# Nanobody substitutions against a Pseudomonas DUF3077 protein

An exposed phenylalanine marked the site on the target, a DUF3077 domain-containing protein from Pseudomonas. Its aromatic ring stood on a helical surface among asparagines, glutamines and leucines.

Target sequence: MDKTKPNRSRSTKADNSATAARSKLSLFSVSSDVDTETLLANAAETFSSVNNLISNLAFELEGAHRGLALGIQQMTEQGLLLVDKALEQVAPV

Starting nanobody (VHH) sequence: QLQLVESGGGLVQAGGSMRLSCAASRNIANYLVGWHRQAPGKQRELVAKIGVDVKNGADSVKGRFTISRDNTKNTVYLQMNSLKVEDTAVYYCAALWPETGDQYWGQGTQVTVSS

Backbone model:
């Protein structure tokens, strides 16, 4: 019987410390006072990074796993195009 | 089926620039295309990629390499700037067809950067 809760992160009541664990894992968060242009620019950078990672993986994988990676790459590319278009609409010069 | 032929390699002084070309036997606008390199004794590594229907890819290798695509010539380019001796490798062009996962490779072009 595991009596102590030092590692009972599964317990919902001990996971009221999920706020603390979540705070510890909140190295990346979105500030409520960030404008839309900055949000979209950061989203584009994030999608670009994913695109690089998944492209690398697609060249390394074979078979069904390669197909999955290619599917993810195509969806990431489409998402990036949409975010880039939204960014143009929000921040025209 | 799809044939890829790299060209543009050769000897270049450190600090110089070089542009590699990857000529395809048919339209590759719908392919994920990557430039890879393999130095002696090293594993082959992806150094730049360009996605389906993208004309200009993101910079890579600390901003020194830029990949682009000209679909009217069925060609993908790798512009390499500020070359260093450690960039010496055989450079390969590869293309992935997303609908089937088919992968095609060129035979490579040697790039040698001398100090």
């Amino acid at each position: 019987m595991d009596k102590t809760k030092p590692n009972r992160s599964r317990s919902t009541k001990a996971d009221n410390s999920a706020t603390a664990a979540r705070s510890k894992l909140s190295l990346f968060s979105v500030s409520s006072d960030v404008d839309t242009e900055t949000l979209l620019a950061n989203a584009a950078e994030t999608f670009s990074s994913v695109n690089n990672l998944i492209s690398n993986l697609a060249f390394e994988l074979e078979g069904a796993h390669r197909g999955l990676a290619l599917g993810i790459q195509q969806m990431t590319e489409q998402g990036l195009l949409l975010v880039d278009k939204a960014l143009e609409q929000v921040a025209p010069v | 089926q799809l044939q890829l032929v790299e060209s543009g390699g050769g000897l270049v002084q450190a600090g110089g620039s070089m542009r590699l070309s990857c000529a395809a036997s048919r339209n590759i606008a719908n392919y994920l295309v990557g430039w890879h390199r393999q130095a002696p004794g090293k594993q082959r590594e992806l150094v730049a990629k360009i996605g389906v229907d993208v004309k200009n890819g993101a910079d890579s290798v600390k901003g020194r390499f830029t990949i682009s695509r000209d679909n009217t010539k069925n060609t993908v380019y790798l512009q390499m700037n500020s070359l260093k001796v450690e960039d010496t490798a055989v450079y390969y062009c590869a293309a992935l067809w997303p609908e089937t996962g088919d992968q095609y490779w060129g035979q490579g072009t040697q790039v040698t950067v001398s100090s």

All structures and binding outcomes here were predicted by computer, and none was measured. Residues were numbered sequentially along each chain, without an antibody numbering scheme.

In the starting model, binder residues Leu32, His36, Leu46, Ala94 and Leu96 surrounded that ring, target Phe59. Binder Lys49 hydrogen-bonded to target Asn52, while CDR3 engaged target Arg66 and Gln74. Each candidate was made from, and compared with, the best binder so far, called the parent sequence.

## 1. Gly101→Ala

Gly101→Ala in CDR3 was predicted to bind more tightly than the start. Glycine had offered target Arg66 only a backbone hydrogen bond. Alanine kept that bond and also packed against the arginine, so its methyl group probably filled a small gap. The substitution was carried forward.

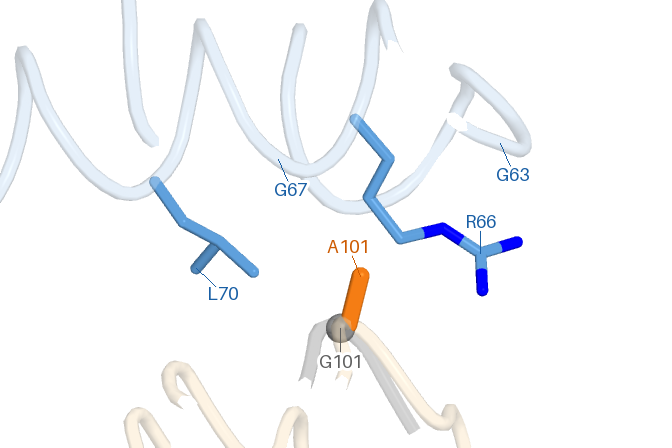
Gly101→Ala near target Arg66 and Leu70, with the old residue in gray, the new one in orange and target residues in blue. These views use one predicted model apiece and draw its polar contacts as dashes; the text counts only contacts that most of the models share.

## 2. Gly51→Glu

Gly51→Glu in CDR2 scored far below the parent sequence. Glycine had grazed target Gln73 and Glu77, and the candidate could not be placed reliably on the target. A glutamate here may have been both crowded and repelled by Glu77.

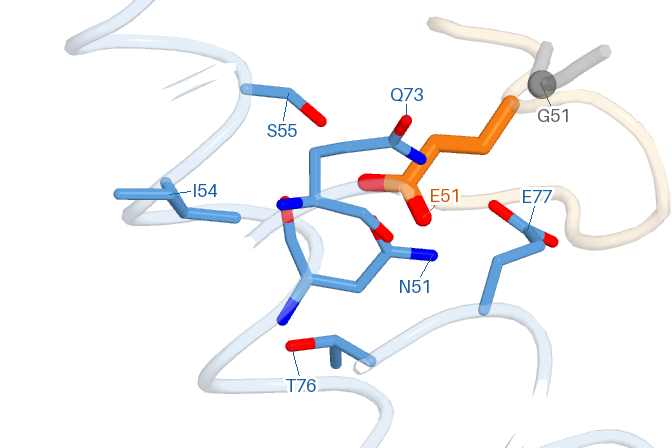
Gly51→Glu laid onto the earlier pose, near target Gln73 and Glu77.

## 3. Val54→Arg

Val54→Arg in CDR2 was expected to hurt binding. Valine had rested against target Glu77, whereas arginine formed salt bridges with target Glu77 and Asp84 and touched Leu81. The new contacts did not explain the decline, although exposed ion pairs often repay little of the cost of shedding water and fixing a long side chain.

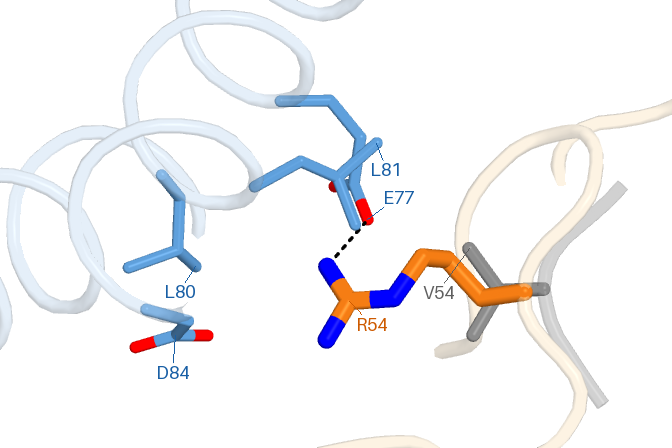
Val54→Arg with target Glu77, Leu80, Leu81 and Asp84.

## 4. Gly57→Tyr

With Gly57→Tyr in CDR2, the candidate scored above the parent sequence and replaced it. Glycine had made no lasting contact, and tyrosine only brushed target Asn52. Elsewhere, the backbones of binder Val52 and Asp53 gained hydrogen bonds to target Glu77, and binder Lys49 traded packing on target Asn51 for a hydrogen bond to target Asn56. Replacing a flexible glycine may have settled the loop into a better-fitting shape.

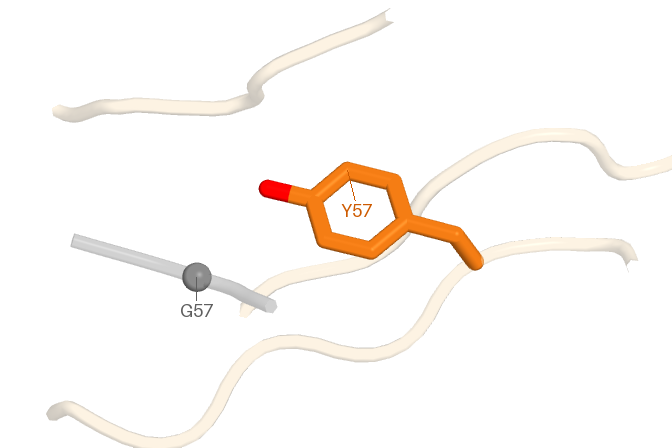
Gly57→Tyr with the old binder laid onto the new pose and no target residue near enough to draw.

## 5. Gly34→Tyr and Tyr57→Phe

Gly34→Tyr in CDR1, together with Tyr57→Phe in CDR2, was predicted to bind much more weakly. The old residues had lightly touched target Phe59 and Asn52, respectively, and the candidate gave no dependable complex. A ring at position 34 could have taken space needed by Phe59, but this pair alone could not separate the two effects.

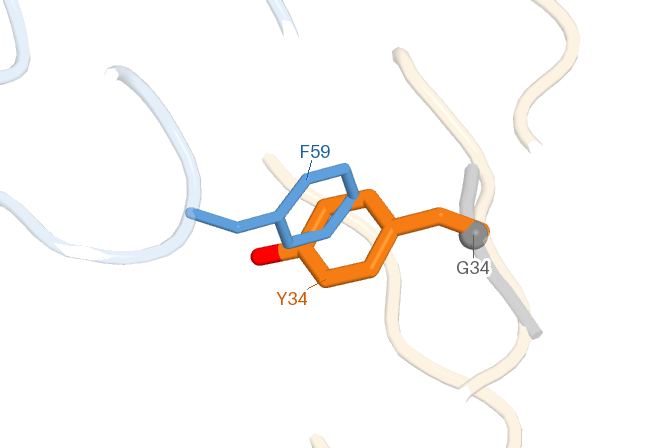
Gly34→Tyr laid onto the earlier pose, beside target Phe59.

## 6. Val54→Tyr

Val54→Tyr scored far below the parent sequence. In the parent, valine lay against target Glu77 and Leu80, and its backbone hydrogen-bonded to Glu77. Tyrosine instead met target Asn51 and Asn52, bonding to the latter's backbone, while binder Asn56 lost its hydrogen bonds to target Ser48 and Asn51. The large ring appeared to have displaced a useful polar network.

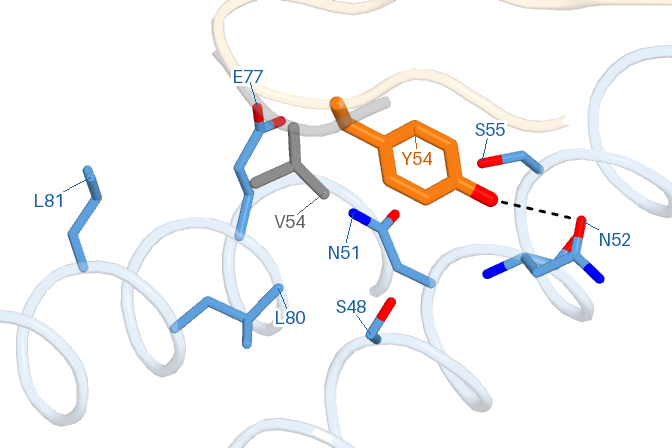
Val54→Tyr with target Ser48, Asn51, Asn52, Glu77 and Leu80.

## 7. Leu96→Val

Leu96→Val in CDR3 was expected to hurt considerably. Leucine had contacted target Ala58, Phe59 and Leu70. Valine kept the last two and touched Arg66, but no longer reached Ala58. In this parent sequence, a shorter side chain that branched close to the backbone seemed to fit the hydrophobic patch less well.

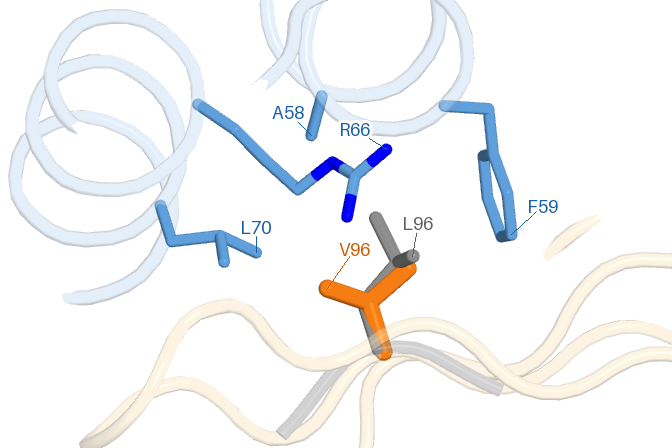
Leu96→Val with target Ala58, Phe59, Arg66 and Leu70.

## 8. Gly34→Asn

Gly34→Asn was predicted to bind far more weakly. The glancing contact between glycine and target Phe59 gave way to an uncertain binding arrangement. Even a modest side chain was poorly tolerated, which suggested that glycine served by leaving room for the target's ring.

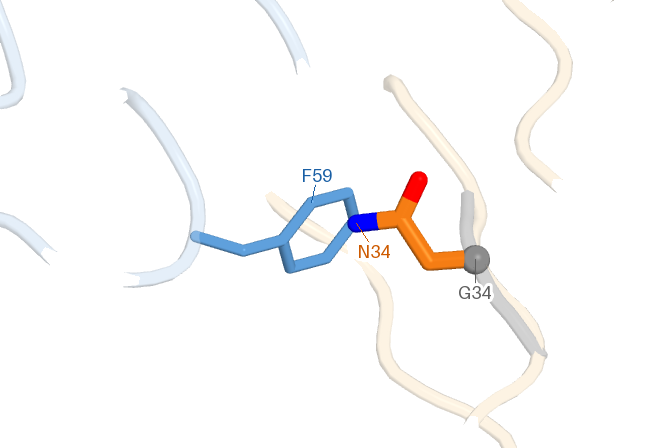
Gly34→Asn laid onto the earlier pose, beside target Phe59.

## 9. Val54→Ile and Leu96→Asn

The combination of Val54→Ile and Leu96→Asn scored far below the parent sequence. Valine had covered target Glu77 and Leu80, leucine had covered the patch around target Phe59, and no trustworthy pose remained. Putting an amide in place of leucine was the sharper chemical change, but either substitution could have contributed.

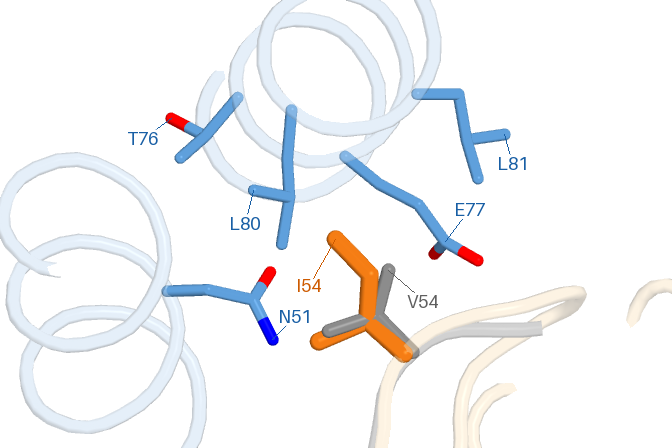
Val54→Ile laid onto the earlier pose, near target Glu77 and Leu80.

## 10. Tyr57→Phe

On its own, Tyr57→Phe scored about level with the parent sequence, so tyrosine stayed. Both rings merely skimmed target Asn52, and the hydroxyl appeared dispensable. This pointed to Gly34→Tyr as the likely cause of the loss in candidate 5.

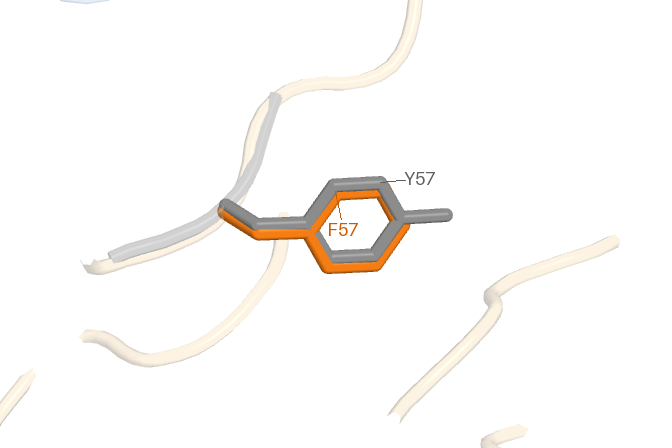
Tyr57→Phe, with no target residue near enough to draw.

## 11. Leu96→Asn

Leu96→Asn alone was expected to hurt greatly. Where leucine had nestled among target Ala58, Phe59 and Leu70, asparagine yielded no reliable complex. This parent sequence apparently depended on leucine's nonpolar packing. The substitution was enough to account for candidate 9, leaving the effect of Val54→Ile unknown.

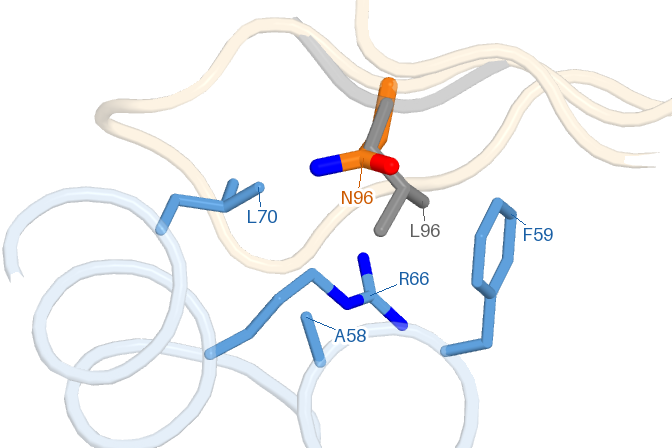
Leu96→Asn laid onto the earlier pose, near target Ala58, Phe59 and Leu70.

## 12. Ala101→Val

Much weaker binding was predicted for Ala101→Val. Valine retained the backbone hydrogen bond to target Arg66 but lost alanine's packing against it, and binder Gln103 lost its bond to the backbone of target Phe59. The position seemed to have room for a methyl group, while a branched side chain probably shifted CDR3.

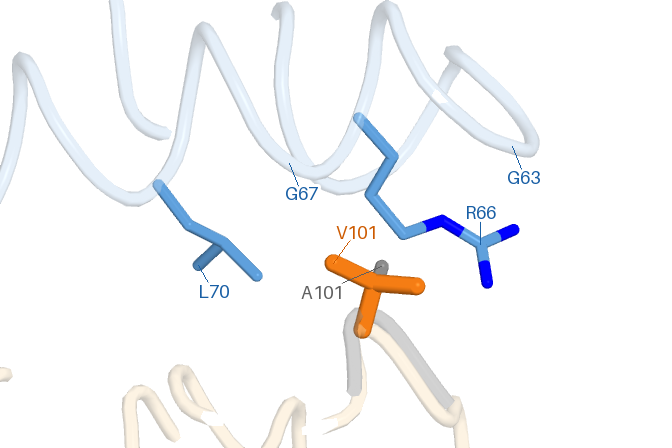
Ala101→Val with target Gly63, Arg66, Gly67 and Leu70.

## 13. Leu32→Trp

Leu32→Trp in CDR1 scored far below the parent sequence. Leucine had fitted among target Ser55, Phe59, Leu70 and Gln73, whereas the tryptophan candidate found no convincing placement. The indole was probably too bulky for that space.

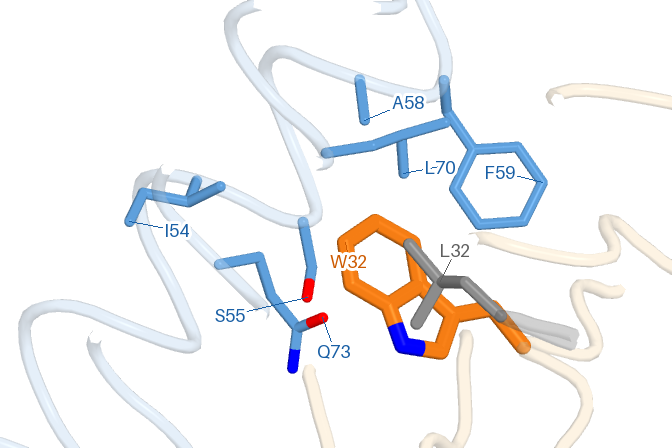
Leu32→Trp laid onto the earlier pose, near target Ser55, Phe59, Leu70 and Gln73.

## 14. Leu32→Ile

Leu32→Ile was predicted to bind much more weakly. The modelled complex was too uncertain to show what became of leucine's contacts around target Phe59. Because the two residues share size and nonpolar character, the loss suggested that the position of the branch mattered.

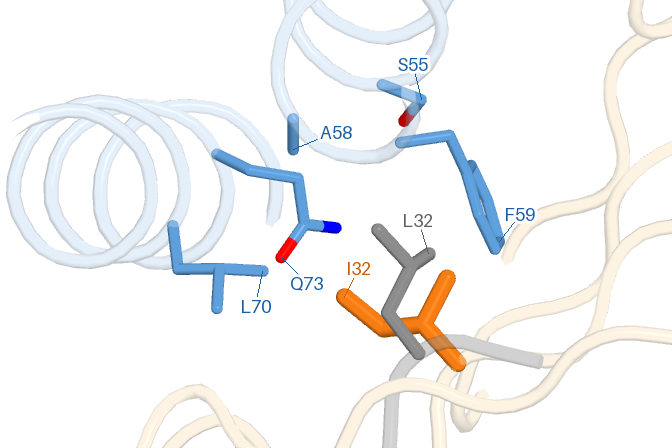
Leu32→Ile laid onto the earlier pose, near target Ser55, Phe59, Leu70 and Gln73.

## 15. Lys55→Ala and Trp97→Asp

Together, Lys55→Ala in CDR2 and Trp97→Asp in CDR3 were expected to help, and both entered the parent sequence. Position 55 had no persistent target contact before or after, and position 97 only grazed target Leu70 in either form. Binder Gln103 lost its hydrogen bond to the backbone of target Phe59. These contacts did not explain the gain, and neither substitution could be credited alone.

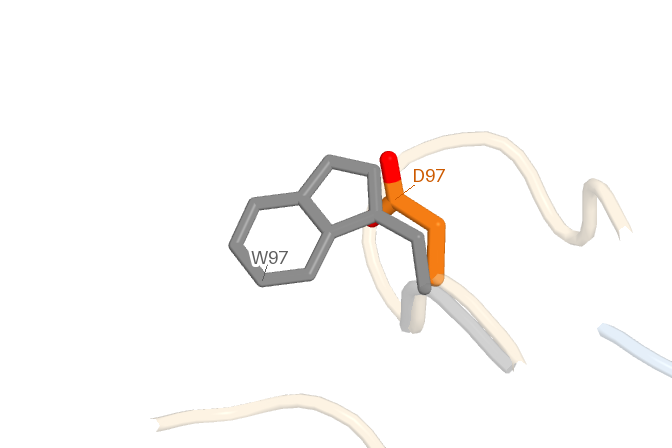
Trp97→Asp, with no target residue near enough to draw.

## 16. Leu96→Asn

Made in the new parent sequence, Leu96→Asn left predicted binding about unchanged, and leucine was retained. Asparagine still touched target Phe59 and Leu70 but gave up Ala58 and Arg66. Binder Leu32 gained contact with target Gln73, and binder Gln103 exchanged its hydrogen bond to Arg66 for one to the Phe59 backbone. The contrast with candidate 11 suggested that the changes at positions 55 and 97 had made the interface less dependent on leucine.

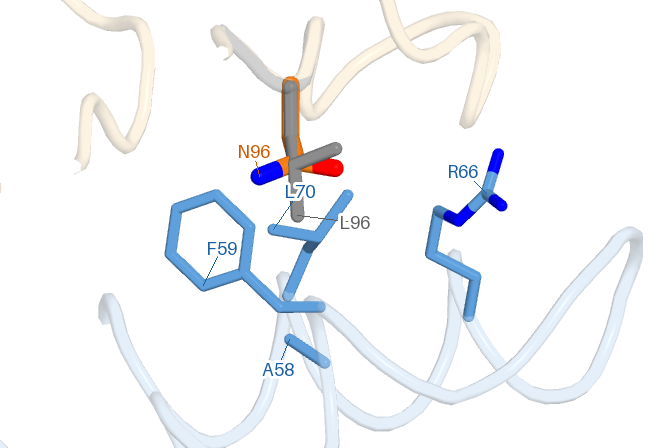
Leu96→Asn with target Ala58, Phe59, Arg66 and Leu70.

## 17. Lys49→His

Lys49→His in CDR2 scored about the same as the parent sequence and was not adopted. Histidine preserved the hydrogen bond to target Asn52 and the contact with Ser55, but lacked lysine's bond to target Asn56 and its packing against Asn52. The shared contacts may have been sufficient on this polar stretch of helix.

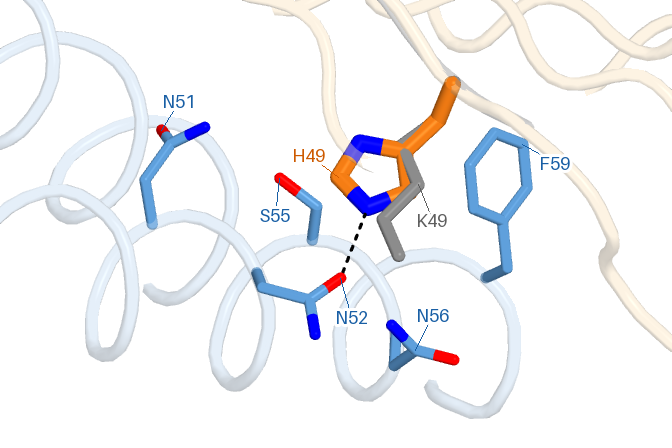
Lys49→His with the old binder laid onto the new pose, near target Asn52, Ser55 and Asn56.

## 18. Leu32→Tyr

Leu32→Tyr was expected to hurt severely. Leucine had touched target Ser55, Phe59 and Leu70, and tyrosine kept only Leu70 while reaching Gln73. Binder Lys49 also stopped packing against target Asn52, and binder Val54 lost its backbone bond to target Glu77. The ring probably fitted poorly enough to disturb neighboring CDR2.

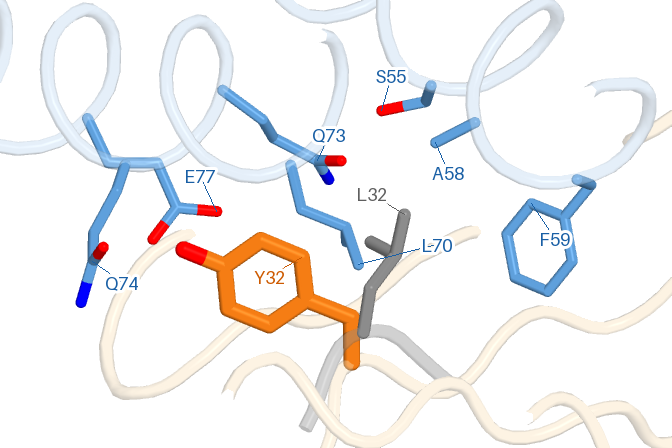
Leu32→Tyr with target Ser55, Phe59, Leu70 and Gln73.

## The resulting design

Candidate 15 was the best overall, carrying Lys55→Ala, Gly57→Tyr, Trp97→Asp and Gly101→Ala. It scored far above the start, and its interface was predicted with confidence.

Final sequence: QLQLVESGGGLVQAGGSMRLSCAASRNIANYLVGWHRQAPGKQRELVAKIGVDVANYADSVKGRFTISRDNTKNTVYLQMNSLKVEDTAVYYCAALDPETADQYWGQGTQVTVSS

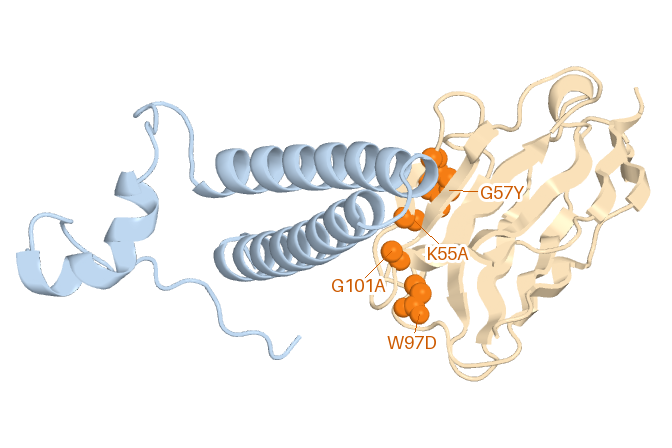
The whole final complex, with the target in pale blue, the binder in pale orange and side chains that differ from the start as orange spheres.

## What the target favored

The predictions favored a close-fitting, largely nonpolar pocket for target Phe59, lined by binder Leu32, His36, Leu46 and Leu96, with Gly34 apparently leaving room. Leucine outperformed every alternative tried at position 32. It was also the safest choice at 96, where tolerance of asparagine depended on the rest of the sequence. Beside target Arg66, a small alanine at binder position 101 was preferred, with binder Gln103 adding a hydrogen bond.

In CDR2, the favored design offered backbone hydrogen bonds from positions 52 to 54 to target Glu77, a compact Val54 against target Leu80, and binder Asn56 bonded to target Ser48 and Asn51. Either lysine or histidine served as the hydrogen-bonding residue at 49. Away from close contact, the predictions favored an aromatic residue at 57 and the pairing of Ala55 with Asp97.

The changes to avoid, by these predictions, were replacing Gly34 or Gly51 with larger residues, placing large rings at 32 or long or bulky side chains at 54, and introducing branching next to the backbone at 32, 96 or 101.